# Point mutations in a minibinder against a Flavobacteriaceae protein-tyrosine-phosphatase

The target was a protein-tyrosine-phosphatase from Flavobacteriaceae.

Target sequence: MRGFFIFAEHFKPNVVEKRILFLCTGNYYRSRFAEILFNYLAEKQELPYKAFSKGLRLSKRNKGPLSVYTEDYLTTLDINISGHLRMPIPVSSDDFEYYHQIIAMDEKEHRALMKTYFPAAEDNIEYWSFADDYIEAPAQVLPKLEGKVRNFVAHLKKE

Starting binder sequence: MSAFDRYDRERYEAASAFFEAMMEELEAYLRAYRAEHGPGAPPPSKEELRAFYAAFQAKYPELDIQKYYPDDPDYGFNMLLWLARYLSRQRQ

Predicted starting complex, target first:
């Protein structure tokens, strides 16, 4: 099986769901935002894509399931997060074999982490450029990340 | 995979189990609290949440989060504060 038992059928008339992985450092703020927004948009448009998110280096300082920045912004979009409450998930080496596309939120930050922990995959993933909250305020970053996710979904719809 | 990666996995699994049990217990506690004090009453005080936390720890001794976060004695209580804030905002 190609990594998941749910794909055991030898024939399926519908398109197989493609999996997208968003990475940030803590899996608390940026990657959670991208994941939740992507899935909201993909579900509304009935696209055969599902997003997931994980962290390259989880932080002991992050209490709870996700950043209040992510929670507050998604709430302004009328996106219900009650089904998304779960603690951050660390990425593992096996993850780099199972996703159709893997996207790290900030190349400046995350390429170095990839080189440290997953060097074989460093050049095999996509990097965006959305800095953490101590570099650029979330009020400035999140509208840009929203736009990026919306454009990404629109691109996948044409395919 | 390094020993750090394996330790993080165990820590994450412990935090997830702790979070899930706490959310269930806190939802029930807040429902009873609102029924007792009325819909317009302020949310539980920090002292009341400390009492809830102590009772929660006594009920779930197998969910000893402190052993996975030895450098942060308030990790579990701060998670409770996150949840209490979230659930208070959701009753609107």
């Amino acid at each position: 099986m190609r990594g998941f038992f749910i794909f055991a059928e030898h024939f399926k008339p519908n398109v197989v769901e493609k999996r997208i992985l968003f990475l940030c450092t803590g899996n608390y703020y940026r990657s959670r935002f991208a994941e939740i927004l992507f899935n909201y948009l993909a579900e509304k448009q009935e696209l055969p894509y599902k997003a997931f998110s994980k962290g390259l280096r989880l932080s002991k300082r992050n209490k709870g399931p996700l950043s209040v920045y992510t929670e507050d912004y998604l709430t302004t979009l009328d996106i219900n997060i009650s089904g998304h409450l779960r603690m951050p998930i660390p990425v593992s080496s096996d993850d780099f074999e199972y996703y159709h596309q893997i996207i790290a939120m900030d190349e400046k930050e995350h390429r170095a982490l990839m080189k440290t922990y997953f060097p074989a995959a460093e050049d095999n993933i996509e990097y965006w450029s959305f800095a953490d909250d101590y570099i650029e305020a979330p009020a400035q970053v999140l509208p840009k990340l929203e736009g990026k996710v919306r454009n990404f979904v629109a691109h996948l719809k044409k395919e | 995979m390094s020993a750090f990666d394996r330790y993080d996995r165990e820590r994450y699994e412990a935090a997830s189990a702790f979070f899930e049990a706490m959310m269930e217990e806190l939802e029930a506690y807040l429902r009873a609290y609102r029924a007792e004090h009325g819909p317009g009453a302020p949310p539980p005080s920090k002292e009341e949440l400390r009492a809830f936390y102590a009772a929660f720890q006594a009920k779930y001794p197998e969910l000893d989060i402190q052993k996975y976060y030895p450098d942060d004695p308030d990790y579990g209580f701060n998670m409770l504060l996150w949840l209490a804030r979230y659930l208070s905002r959701q009753r609107q």

All structures and effects on binding described here were computed, and none was tested by experiment.

## The target-facing surfaces of helices 1 and 3

The first mutant, F4Y, was predicted to perform on a par with the starting design, which served as the initial reference. Phe4, near the beginning of binder helix 1, had no stable contact with the target, and the tyrosine only grazed target Arg57 and Tyr117. The added hydroxyl apparently found no useful partner, and the mutation was not kept.

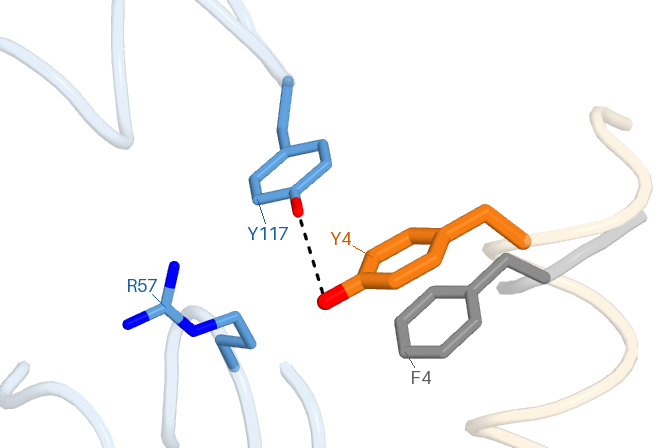
The F4Y site with target Arg57 and Tyr117, showing the old side chain in gray, the new one in orange and target residues in blue. The close-ups each come from a single predicted structure, whose polar contacts are dashed; the text follows the consensus of the predictions, so the two can differ.

Introducing R85E into helix 3 sharply lowered predicted binding. Binder Arg85 had formed a salt bridge with target Glu71, whereas the mutant could not be placed on the target with confidence, so its contacts were unknown. Reversing the charge probably turned an attraction into a repulsion between two carboxylates. Arg85 was retained.

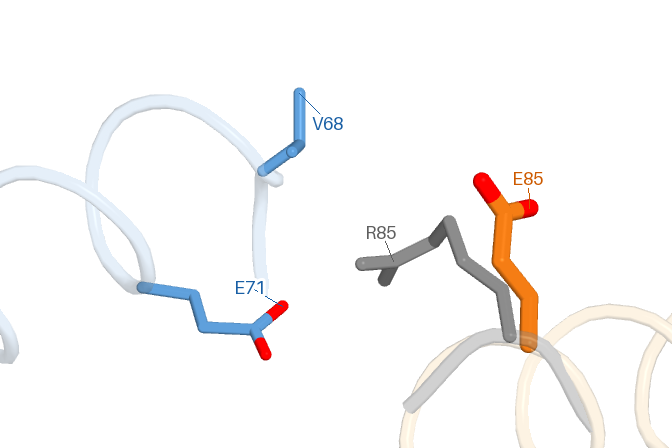
The R85E mutation with target Val68 and Glu71.

For F19Y, in helix 1, the computed change in binding was a large decrease. Binder Phe19 had rested against target Pro65, Leu85, Arg86 and Met87, a largely nonpolar patch. The mutant gave no reliable bound arrangement, but a plausible reading was that this patch had neither room nor a hydrogen-bonding partner for a hydroxyl. The reference kept its phenylalanine.

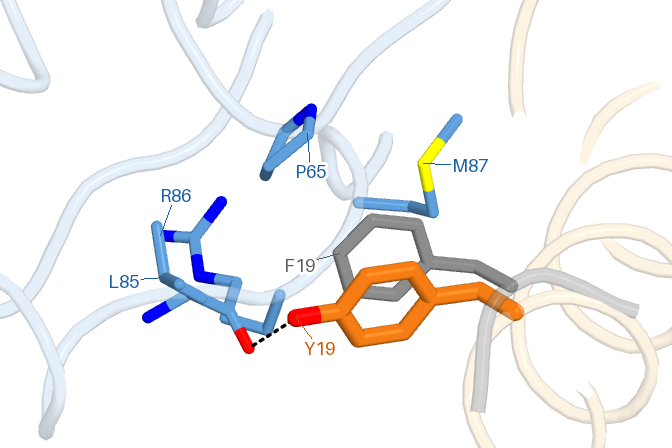
The F19Y mutation with target Pro65, Leu85, Arg86 and Met87.

The D8Q mutant was predicted to perform better against the target than the reference. Asp8 in helix 1 had made no persistent contact, while the glutamine lay against target Pro90. Elsewhere, binder Phe4 gained packing against target Tyr117, and binder Arg11 gained a hydrogen bond to the backbone of target Leu58. A longer, uncharged side chain is easier to bring against a nonpolar ring than aspartate, and may have let this end of the helix settle more closely. D8Q became the reference.

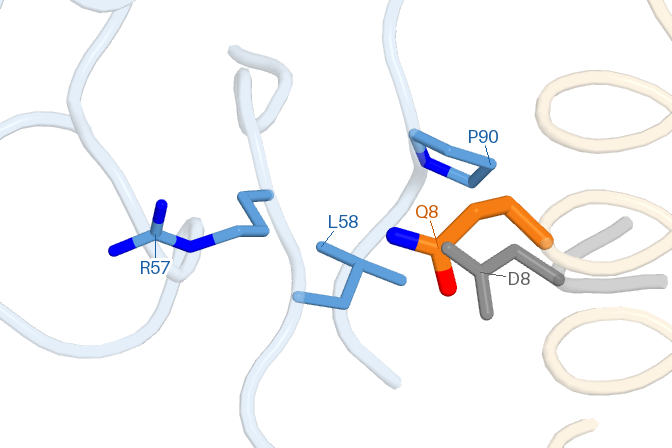
The D8Q mutation with target Arg57, Leu58 and Pro90.

## Helix 3 and the surface around target Glu71

Introducing R89E lowered modeled binding relative to the D8Q reference. Binder Arg89, near the end of helix 3, had formed a salt bridge with target Asp72. The glutamate gave up that pairing and placed a negative charge close to target Glu71. Both changes would be unfavorable opposite an acidic surface and probably accounted for the decline. The mutation was set aside.

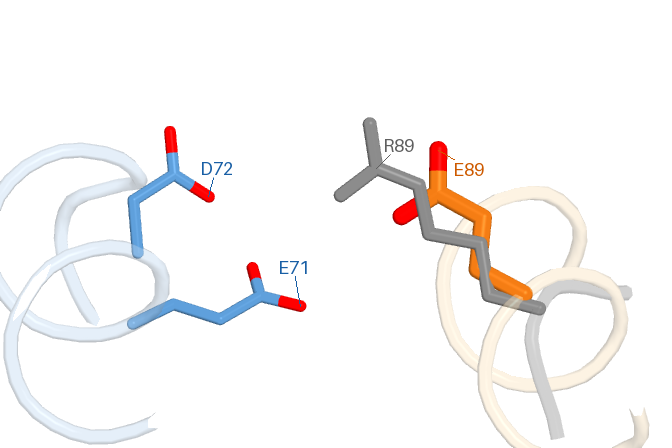
The R89E mutation with target Glu71 and Asp72.

The predicted effect of Y86H was a decrease in binding. Binder Tyr86 had packed against target Ile81 and Leu85, and the histidine kept both contacts while adding a hydrogen bond to target Glu71. Binder Gln90 also gained a hydrogen bond to target Ser82, although binder Trp82 lost its contact with target Gly64. The new bonds seemingly did not compensate for that loss and for a smaller, more polar ring against two aliphatic side chains. Tyr86 stayed in place.

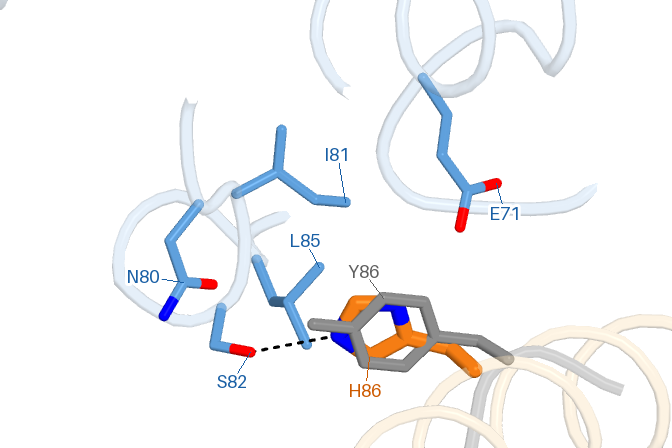
The Y86H mutation with target Glu71, Asn80, Ile81, Ser82 and Leu85.

The R85K mutant performed far worse than the reference in the predictions. The salt bridge from binder Arg85 to target Glu71 disappeared, and the lysine made no lasting contact in its place. Binder Tyr75 also lost its hydrogen bond to the backbone of target Asn62. Taken with R85E, this suggested that positive charge alone was insufficient, and that the site needed the reach of arginine or its flat guanidinium group, which pairs well with a carboxylate. The reference was unchanged.

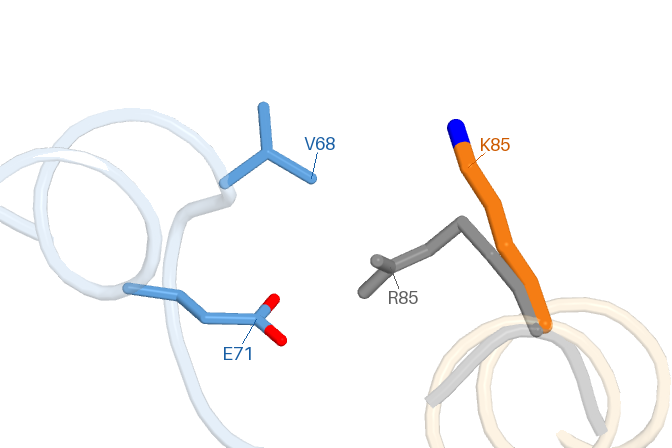
The R85K mutation with target Val68 and Glu71.

## Positions facing target Ser93, Ile81 and Met87

Introducing D5E near the beginning of helix 1 raised predicted binding. Binder Asp5 had only brushed target Phe118. The glutamate packed against that ring and formed hydrogen bonds to both the backbone and the side chain of target Ser93. Since the charge was the same, the gain most likely came from the extra methylene, which brought the carboxylate within reach of its partners. The mutant, carrying both D8Q and D5E, became the reference.

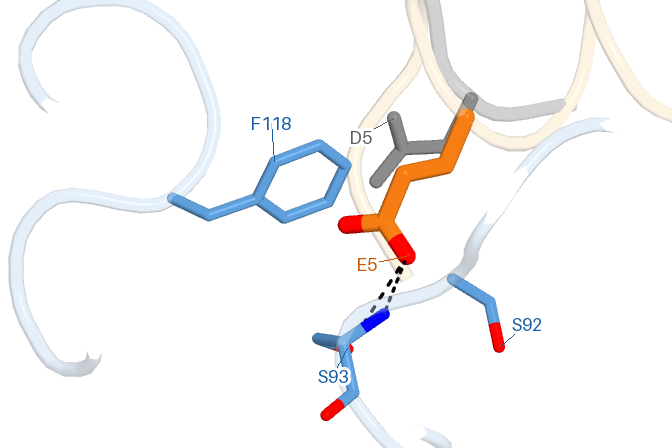
The D5E mutation with target Ser92, Ser93 and Phe118.

For Y86Q, the computed change in binding was a decrease. The glutamine formed a hydrogen bond to target Glu71 but lacked the tyrosine's packing against target Ile81 and Leu85. Binder Gln90 came into contact with target Ser82, while other interactions along helix 3 lapsed: Asn78 with target Lys63, Trp82 with the backbone of target Leu66, and Arg89 with target Asp72. As with histidine, a polar bond appeared to be a poor exchange for a large aromatic surface. The mutation was not adopted.

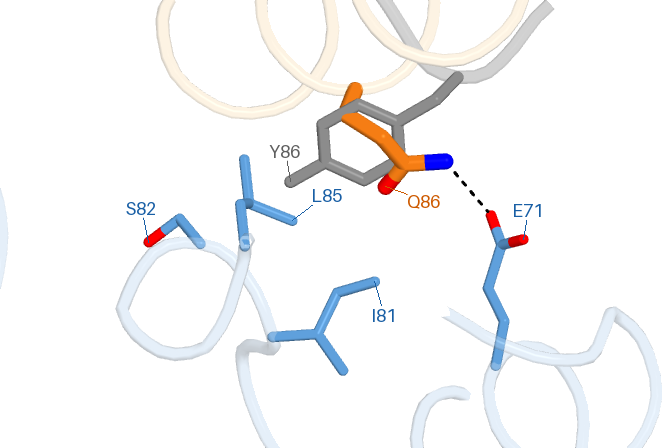
The Y86Q mutation with target Glu71, Ile81, Ser82 and Leu85.

The M79R mutant was predicted to perform far worse than the reference. Met79 in helix 3 had lain against target Met87, whereas the arginine packed against target Lys63 and formed hydrogen bonds to the target backbone at Asn62 and Lys63. Binder Tyr75 lost its own contacts with those same residues. In addition, binder Arg11 no longer packed against target Leu58, though binder Tyr86 gained contact with target Glu71. The arginine thus seemed to abandon a hydrophobic contact and compete with a neighbor for its partners. Met79 was retained.

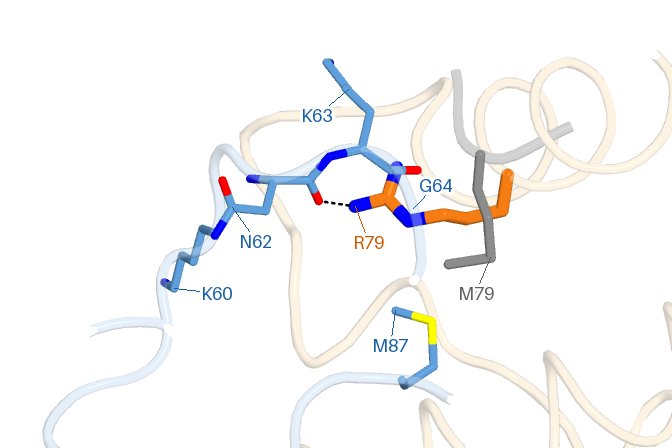
The M79R mutation with target Lys60, Asn62, Lys63, Gly64 and Met87.

## Along the target loop from Leu85 to Pro90

Introducing R9Y into helix 1 left predicted binding essentially intact. Binder Arg9 had made only glancing contact with target Pro90, and the tyrosine did the same. Aromatic rings can stack well on proline, but this one apparently was not positioned to do so. The reference stayed as it was.

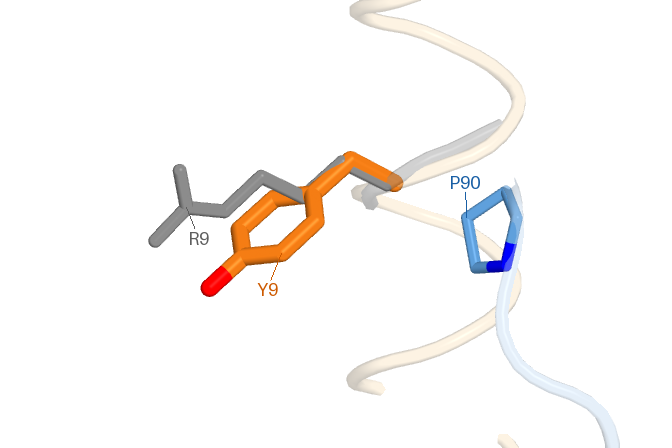
The R9Y mutation with target Pro90.

The modeled effect of M23K, further along helix 1, was an increase in binding. Methionine and lysine both packed against target Leu85, the lysine presumably through the aliphatic part of its side chain. Binder Gln8 gained packing against target Arg57, while binder Arg11 and Ala15 lost theirs against target Leu58 and Met87, respectively. These mixed changes did not clearly explain the improvement. M23K joined D8Q and D5E in the reference.

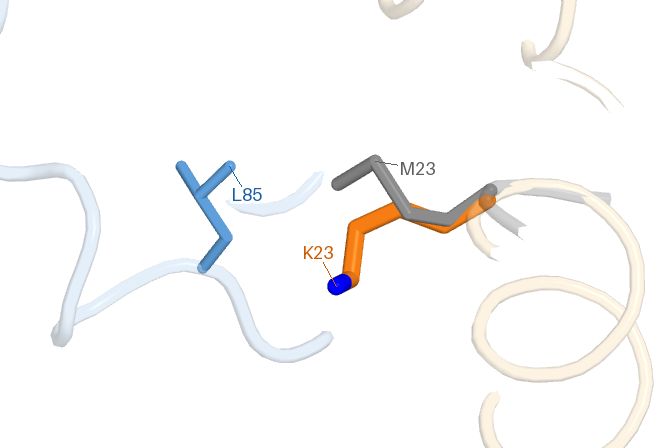
The M23K mutation with target Leu85.

The E20D mutant was expected to perform about as well as this new reference. Glu20 in helix 1 had only skimmed target Leu85 and Arg86, and the shorter aspartate had no consistent contact. In contrast to position 5, the length of the acidic side chain seemed to matter little, probably because there was hardly any interaction to lose. Glu20 was kept.

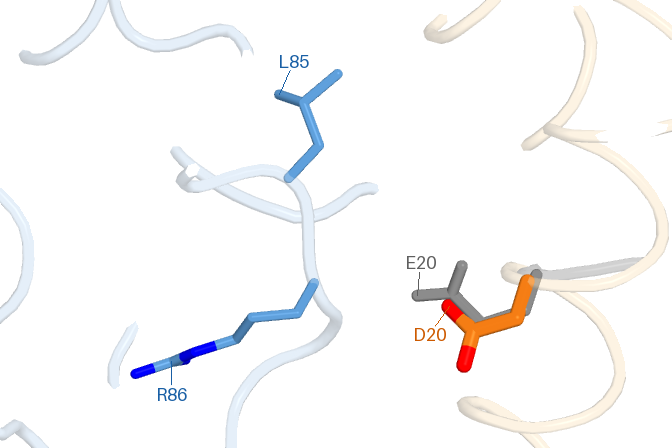
The E20D mutation with target Leu85 and Arg86.

Introducing Y86F into helix 3 left computed binding about the same. The phenylalanine preserved the tyrosine's packing against target Glu71, Ile81 and Leu85 and also reached target Ser82. Set beside the declines with histidine and glutamine, this implied that the six-membered aromatic ring was the useful feature and the hydroxyl was dispensable. With no clear gain, the reference kept Tyr86.

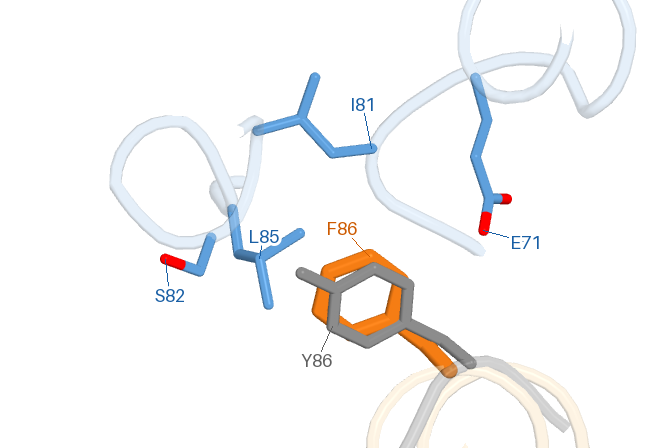
The Y86F mutation with target Glu71, Ile81, Ser82 and Leu85.

For R9Q, no appreciable change in binding was predicted. In the current reference, binder Arg9 formed a hydrogen bond to the backbone of target Pro90 but also sat near the like charge of target Lys54. The glutamine did neither and scarcely reached Pro90. Elsewhere, binder Phe19 gained contact with target Arg86, and binder Lys23 formed a hydrogen bond to the backbone of target Leu85. The gains and losses may have canceled, and the mutation was not carried forward.

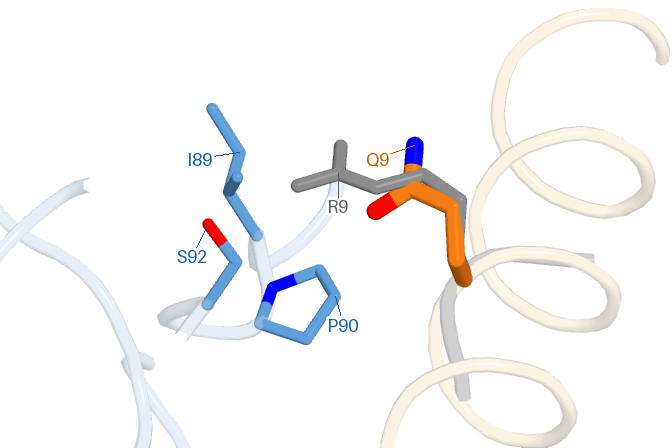
The R9Q mutation with target Ile89, Pro90 and Ser92.

The Y12H mutant was modeled as performing on a par with the reference. Tyr12 in helix 1 had lain across target Pro88, Ile89 and Pro90. The histidine still packed against the latter two and formed a hydrogen bond to the backbone of Pro88. Binder Glu5 gained contact with target Ser92, while binder Arg9 lost both its bond to target Pro90 and its proximity to target Lys54. Here a polar interaction may have made up for the smaller ring. Tyr12 was retained.

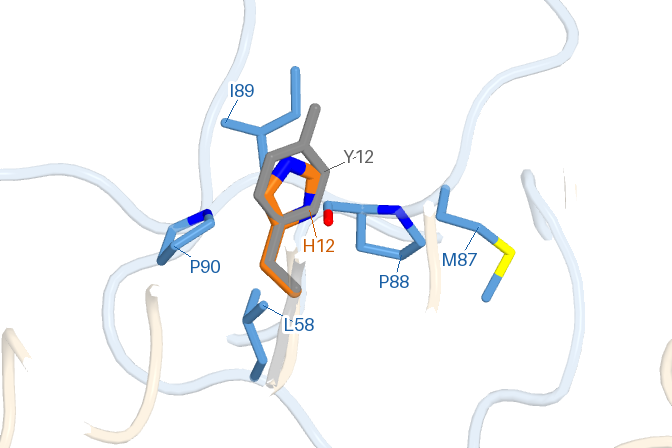
The Y12H mutation with target Leu58, Met87, Pro88, Ile89 and Pro90.

## The interface as a whole

The best design overall carried D5E, D8Q and M23K. It was predicted to bind far better than the starting design, and its interface was modeled with confidence.

Final binder sequence: MSAFERYQRERYEAASAFFEAMKEELEAYLRAYRAEHGPGAPPPSKEELRAFYAAFQAKYPELDIQKYYPDDPDYGFNMLLWLARYLSRQRQ

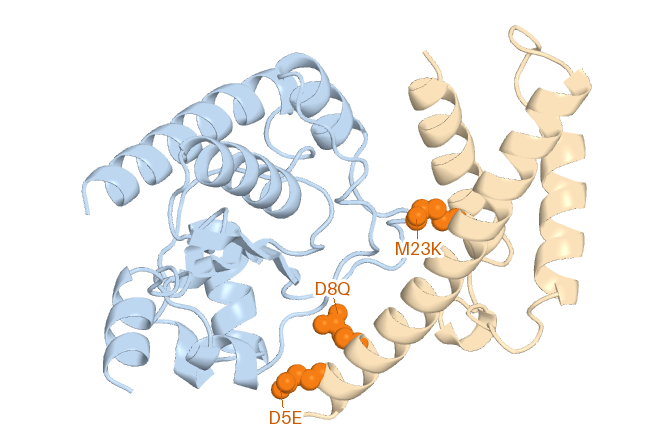
The whole final complex, with the target in pale blue, the binder in pale orange and the side chains changed by D5E, D8Q and M23K as orange spheres.

The predictions favored a binder that covered the target's nonpolar loop residues with nonpolar side chains. This meant phenylalanine at binder position 19 against target Pro65, Leu85 and Met87, methionine at 79 against target Met87, and tyrosine or phenylalanine at 86 against target Ile81 and Leu85. They also favored arginine at binder positions 85 and 89, opposite target Glu71 and Asp72. Binder Trp82 lay against target Gly64 to Leu66, and binder Asp72 paired with target Lys63, but neither was mutated, so their contributions were untested.

On helix 1, the models preferred glutamate at position 5, long enough to reach target Ser93, and neutral glutamine at 8 beside target Pro90. Lysine was preferred to methionine at 23 for reasons that remained unclear. Binder positions 4, 9, 12 and 20 tolerated the substitutions tried without benefiting from them.

The changes to avoid, by these predictions, were an acidic residue at binder position 85 or 89, even the conservative lysine at 85, a hydroxyl on the ring at 19, arginine at 79, and smaller polar side chains at 86. Added hydrogen bonds accompanied better predicted binding where the original side chain had been nearly idle, but at positions 79 and 86 they did not appear to repay the loss of a well-placed hydrophobic group.